Reading a minibinder interface on a plant C2 domain

A phenylalanine sits one residue from the end of the target chain, just past a strand that a binder can pair with. The target is the C2 domain of Arabidopsis thaliana phosphoinositide phospholipase C 4, and the binder is a 68-residue miniprotein. All structures and binding effects described here are predictions, and none has been measured.

Target sequence: MDASPNGQDFYPKDNSSPKKTLKVKVCMGDGWLLDFKKTHFDSYSPPDFFVRVGIAGAPVDEVMEKTKIEYDTWTPIWNKEFTFPLAVPELALLRVEVHEHDVNEKDDFGGQTCLPVSEIRQGIRAVPLFN

Starting binder sequence: DIEVDLPLFKIPKPKDTEEKRKKMIELMKKFAERARKYYGDKNVKEIIEVIKKLFKVIRESFKNFLNQ

Co-folded model of the target and the binder:
Amino acid sequence: MDASPNGQDFYPKDNSSPKKTLKVKVCMGDGWLLDFKKTHFDSYSPPDFFVRVGIAGAPVDEVMEKTKIEYDTWTPIWNKEFTFPLAVPELALLRVEVHEHDVNEKDDFGGQTCLPVSEIRQGIRAVPLFN
Amino acid sequence: DIEVDLPLFKIPKPKDTEEKRKKMIELMKKFAERARKYYGDKNVKEIIEVIKKLFKVIRESFKNFLNQ
Repeated sequence: MDASPNGQDFYPKDNSSPKKTLKVKVCMGDGWLLDFKKTHFDSYSPPDFFVRVGIAGAPVDEVMEKTKIEYDTWTPIWNKEFTFPLAVPELALLRVEVHEHDVNEKDDFGGQTCLPVSEIRQGIRAVPLFN
Repeated sequence: DIEVDLPLFKIPKPKDTEEKRKKMIELMKKFAERARKYYGDKNVKEIIEVIKKLFKVIRESFKNFLNQ
């Protein structure tokens, strides 16, 4: 039941159509406790971590998303999947940043990195985070 | 289409400076070339803007915000 009076069936080309789709699951994190103990041995309140994850690249592909906060844990488990449709995967960088809730976003304890999307291989891929 | 699962591991803070610099330079060179190749001769101003944004993101990803 097509009610279109124009009868035109082809779509104009546009740059919003994705050439490739990247699905990312931000699984979990670890490694902060050992680093923390060198400087703050007696802390009793583990951090409240969340992850900002997104794409830098061609303007149409730029986006940042975030996970929910995992409260009071040195080993957060987010298990959050994100889908990034990419018009220009060759220019895309995946940004991954770990932040503490209610801490100045310039603080770098959580760590961050970026990864060229064209070099990401399917499967489980450990991501190192740097200050 | 690519599906990837990312466990995240914090690298202990400090012995990463030279490695970060090498990665930053490598990515900047690679993505400047990719931008030129993708856009070709279409629009020089647009190429420059994309390269500037990519360099900013790469620099931010490998430096903390308090230390330039």

Binder residues 2 to 10 form two short strands that hydrogen bond with the target backbone along T21 to D30 on one side and G123 to L129 on the other. A binder loop then passes that phenylalanine, target F130, and two helices cover a patch around target L91, L93 and P116. Every substitution is made in the binder, and each mutant is compared with the parent sequence, the best design up to that point.

F9L leaves predicted binding about the same, and the parent sequence stays. In the second strand, the phenylalanine rests on target A126. Leucine gives up that contact but keeps the backbone hydrogen bonds to target V127 and L129, suggesting that strand pairing matters more here than the ring.

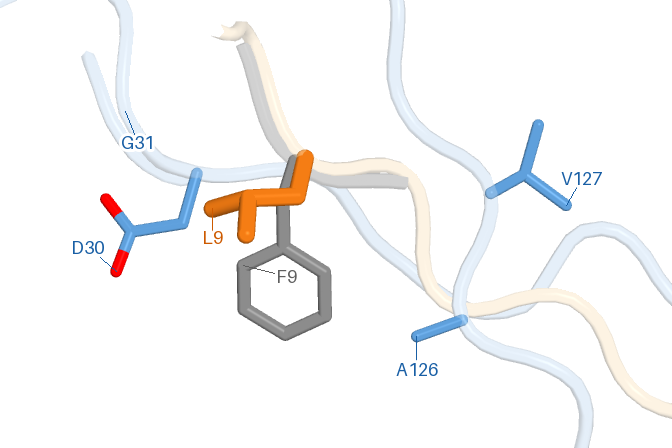
F9L beside target D30, G31, A126 and V127, with the old side chain gray, the new one orange and target residues blue. Only one of the repeated predictions is pictured each time, with dashes for its possible hydrogen bonds; the description keeps to bonds found in a majority of the models.

L6R underperforms in silico and is set aside. The leucine, in the first strand, nestles against target V24 and V127 while its backbone pairs with target K25 and C27. The mutant cannot be placed reliably, so its contacts are unknown, but a long, charged side chain probably suits these valines poorly.

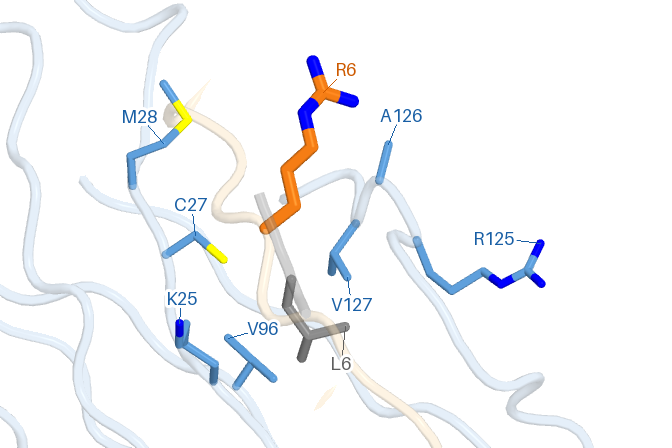
L6R laid onto the earlier pose, near target K25, C27, V96 and V127.

I11Q is a far better predicted binder and becomes the parent sequence. At the start of the loop, isoleucine lies against target P128, L129 and F130. Glutamine keeps P128, F130 and the backbone bond to L129, while binder P14 gains a contact with F130. The first helix loses some contacts, including a salt bridge from binder R34 to target E119. An unbranched, polar side chain may let the loop settle better, though the contacts do not account for so large a gain.

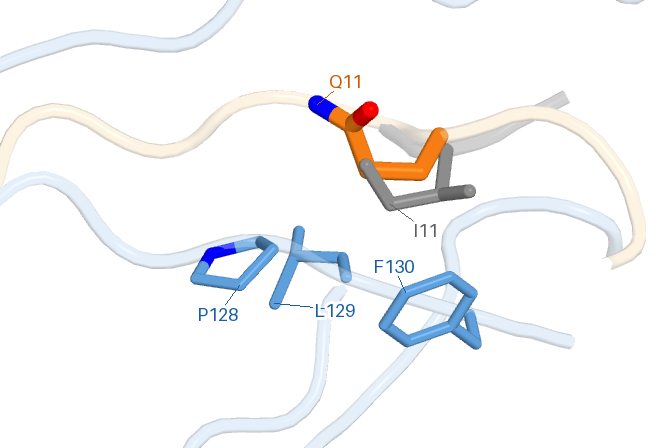
I11Q with target P128, L129 and F130.

F31A is predicted to weaken binding and is not kept. From the first helix, phenylalanine covers target L91, L93 and P116, whereas alanine only grazes L91. Binder K30 and R34 also lose polar bonds to target E119 and S118, respectively. The likely cost is a gap over a hydrophobic patch.

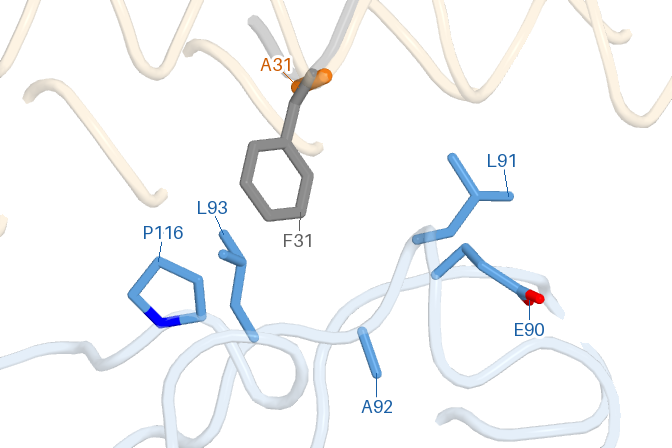
F31A with target E90, L91, A92, L93 and P116.

With P14A, the design is a poorer predicted binder, so proline stays. Its ring leans on target F130 from the loop, and alanine makes no lasting contact. Proline stacks well against aromatic rings and restricts the backbone, and either property could be what is missed.

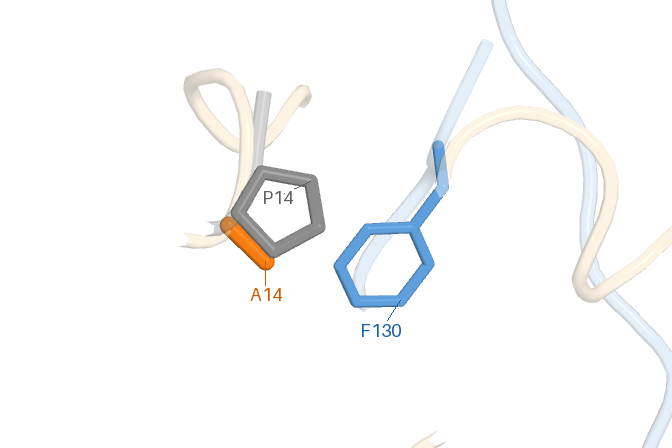
P14A beside target F130.

L27I underperforms by a wide margin in silico and is dropped. This first-helix leucine only brushes target P116, and isoleucine has no stable contact, a difference too small to explain the result. Isoleucine branches next to the backbone and may disturb the binder's helix packing, consistent with binder F65 losing target F130.

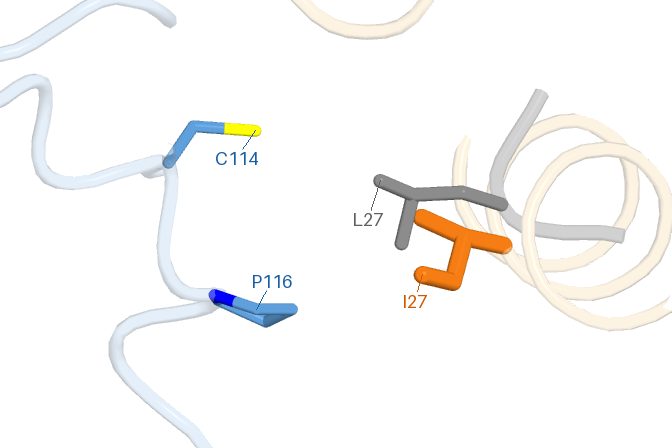
L27I near target C114 and P116.

F62G makes little difference to predicted binding, and the parent sequence is unchanged. This second-helix phenylalanine meets target C114 in the starting design, but in the current parent it has no persistent contact, and neither does glycine. The interface appears not to depend on the ring, although it could still matter to the fold.

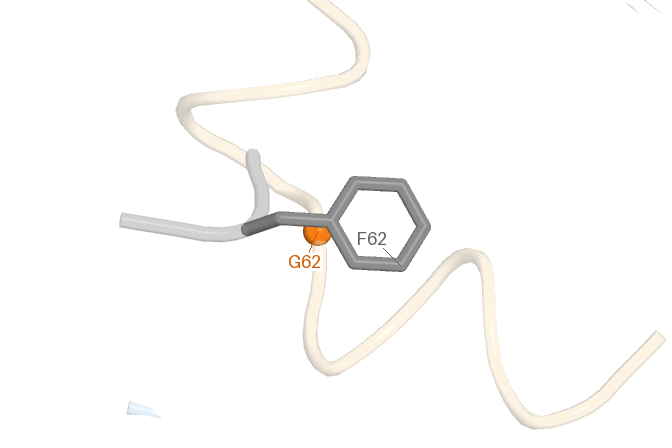
F62G, with no target residue close enough to be drawn.

N64A is predicted to strengthen binding and is carried forward. Late in the second helix, asparagine sits against target N131, while alanine lightly touches both F130 and N131. Binder K10 gains packing on N131 but loses target G110 and G111. Alanine favors a helix more than asparagine does, and its small size may ease the fit beside the target's chain end.

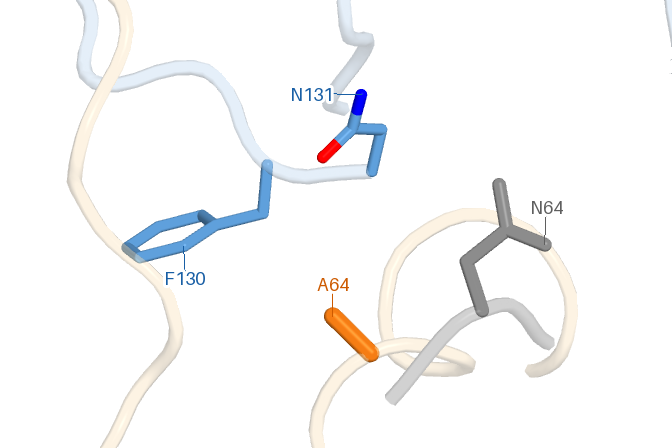
N64A with target F130 and N131.

V57I gives a much poorer predicted binder and goes no further. In the second helix, valine fits among target A56, L93, R95 and C114. Isoleucine retains only R95 and C114, and binder K10 loses its hydrogen bond to target N131. One extra carbon seems to be more than this space accommodates.

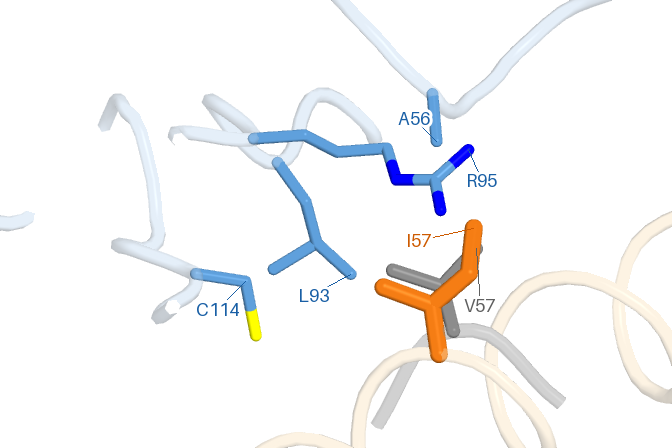
V57I among target A56, L93, R95 and C114.

The S61A mutant outperforms the parent sequence in silico and replaces it. One helical turn beyond binder V57, serine lies against target T113 and C114 and hydrogen bonds to the C114 backbone. Alanine keeps both packing contacts without that bond. A hydroxyl must shed water to enter an interface, and this bond may not repay the cost. Alanine also suits the helix better.

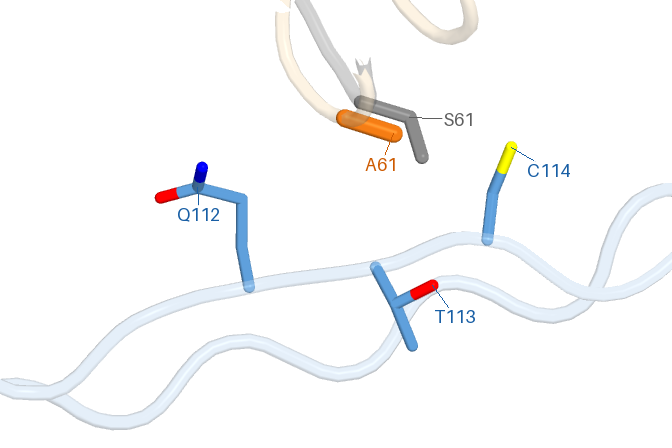
S61A with target Q112, T113 and C114.

P12N is predicted to weaken binding sharply and is discarded. The loop proline just skims target D35, K38 and F130, while asparagine settles against D35 alone. These contacts say little about so large a loss. The proline's rigidity may hold the loop in shape as it leaves the strand.

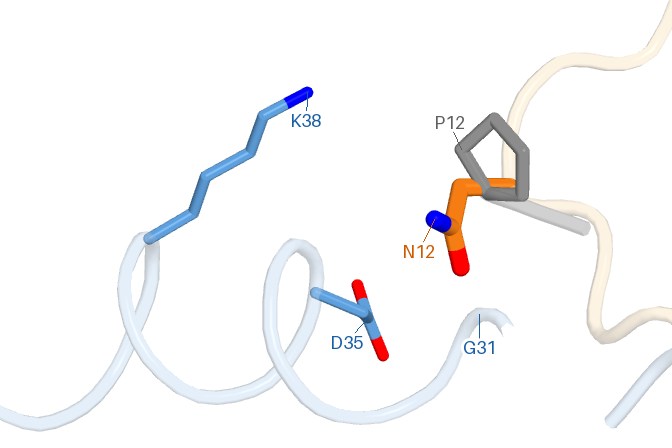
P12N near target G31, D35 and K38.

In silico, R34Y underperforms badly, so arginine remains. From the first helix, it hydrogen bonds to target S118 and the backbone of target E90. Tyrosine makes neither bond and finds no regular partner. Binder E3, L6 and L8 also lose contacts, suggesting that the disturbance extends to the strands.

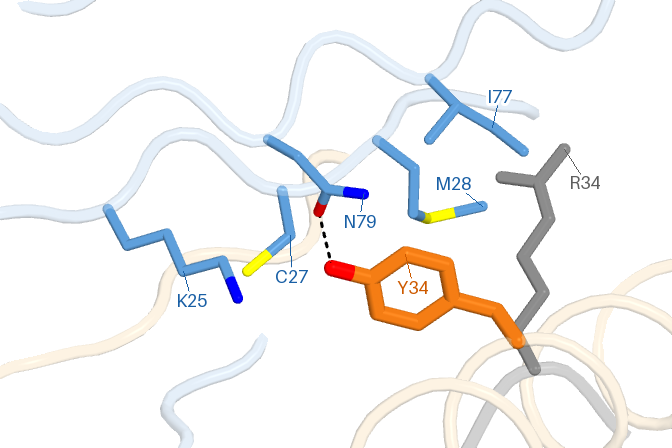
R34Y with the old binder laid onto the new pose, near target K25, C27, M28, I77 and N79.

F31M neither improves nor worsens predicted binding appreciably, and phenylalanine is retained. Methionine still reaches target L91 and L93, though not P116. Taken with the alanine mutant, this suggests that the position needs hydrophobic bulk over the two leucines but not necessarily a ring.

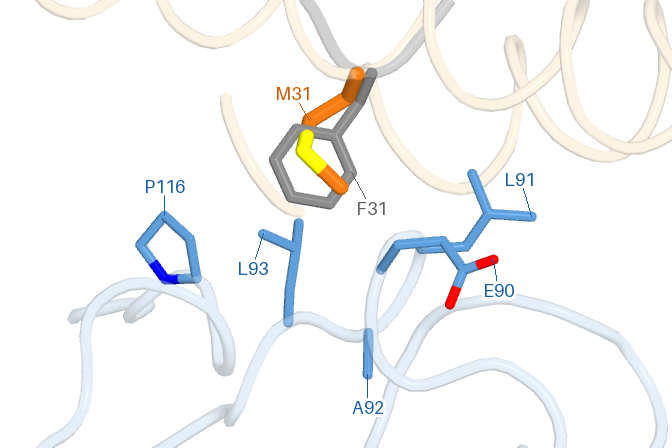
F31M with target E90, L91, A92, L93 and P116.

R34A makes for a poorer predicted binder and is not adopted. Alanine nestles against target E90 and L91 but cannot replace arginine's hydrogen bonds to E90 and S118. Both replacements at this position lose those bonds, which points to their value. Tyrosine's bulk may explain its greater penalty.

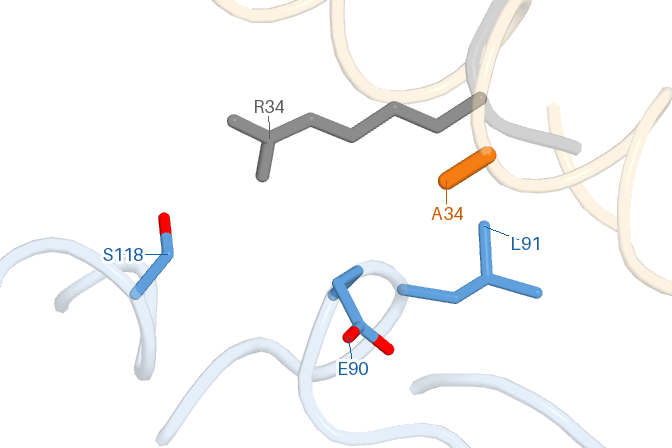
R34A with target E90, L91 and S118.

V57I, now made in the parent sequence carrying S61A, again underperforms heavily in silico and is left out. Isoleucine keeps valine's contacts with target A56 and R95 and adds C114, yet binder K10 once more loses target N131. The added contact brings no net benefit, perhaps because the larger side chain nudges the binder out of position.

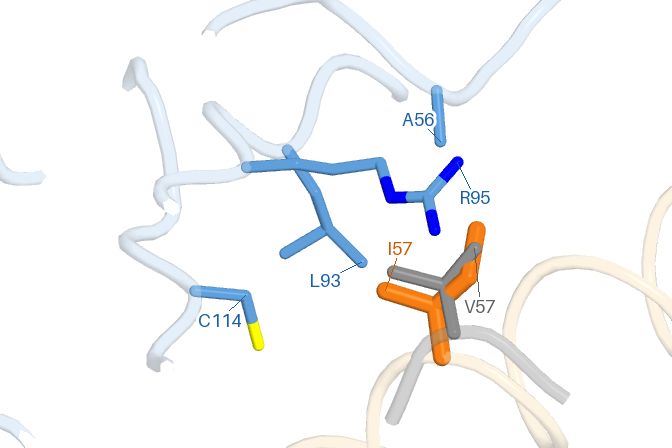
V57I in the S61A background, with target A56, L93, R95 and C114.

Predicted binding is essentially unchanged by E46D, which is not kept. Neither acid holds a contact with the target from this spot in the second helix, so shortening the side chain while keeping its charge plausibly goes unnoticed.

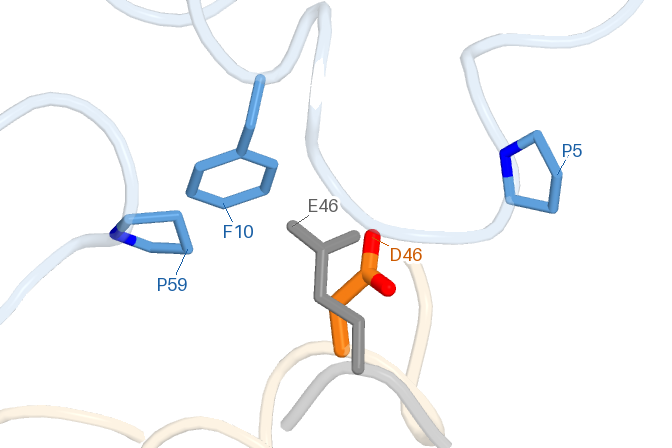
E46D with target P5, F10 and P59.

The best design overall carries I11Q/S61A/N64A. It is a far better predicted binder than the starting sequence, and its interface is modelled with confidence.

Final binder sequence: DIEVDLPLFKQPKPKDTEEKRKKMIELMKKFAERARKYYGDKNVKEIIEVIKKLFKVIREAFKAFLNQ

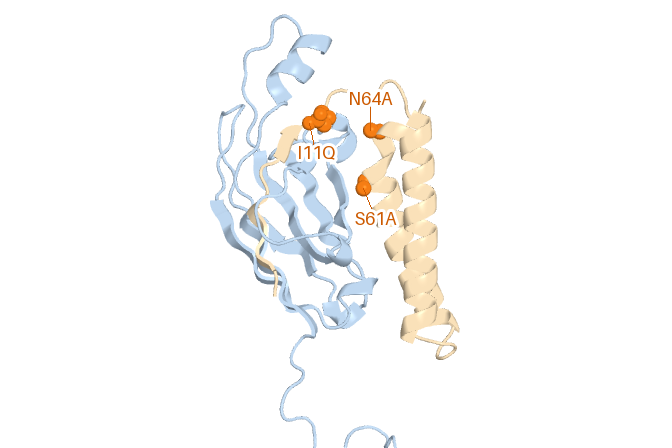
The final complex, with the target pale blue, the binder pale orange and the side chains that differ from the start as orange spheres.

For this target, the predictions favor a binder whose strands pair with both backbone edges, with leucine at binder position 6 against target V24 and V127. Binder L8 and K10 also make extensive contacts, but neither is varied here. In the loop beside target F130, the favored residues are glutamine at 11 and proline at 12 and 14. The first binder helix does best with leucine at 27, a large hydrophobic residue at 31 over target L91 and L93, and arginine at 34 reaching target E90 and S118. The second does best with small side chains: valine at 57 and alanine at 61 and 64. Binder positions 9, 46 and 62 tolerate the substitutions tried. The predictions argue against a charge at 6, isoleucine at 27 or 57, shrinking 31 to alanine, and giving up either loop proline or the hydrogen bonds at 34.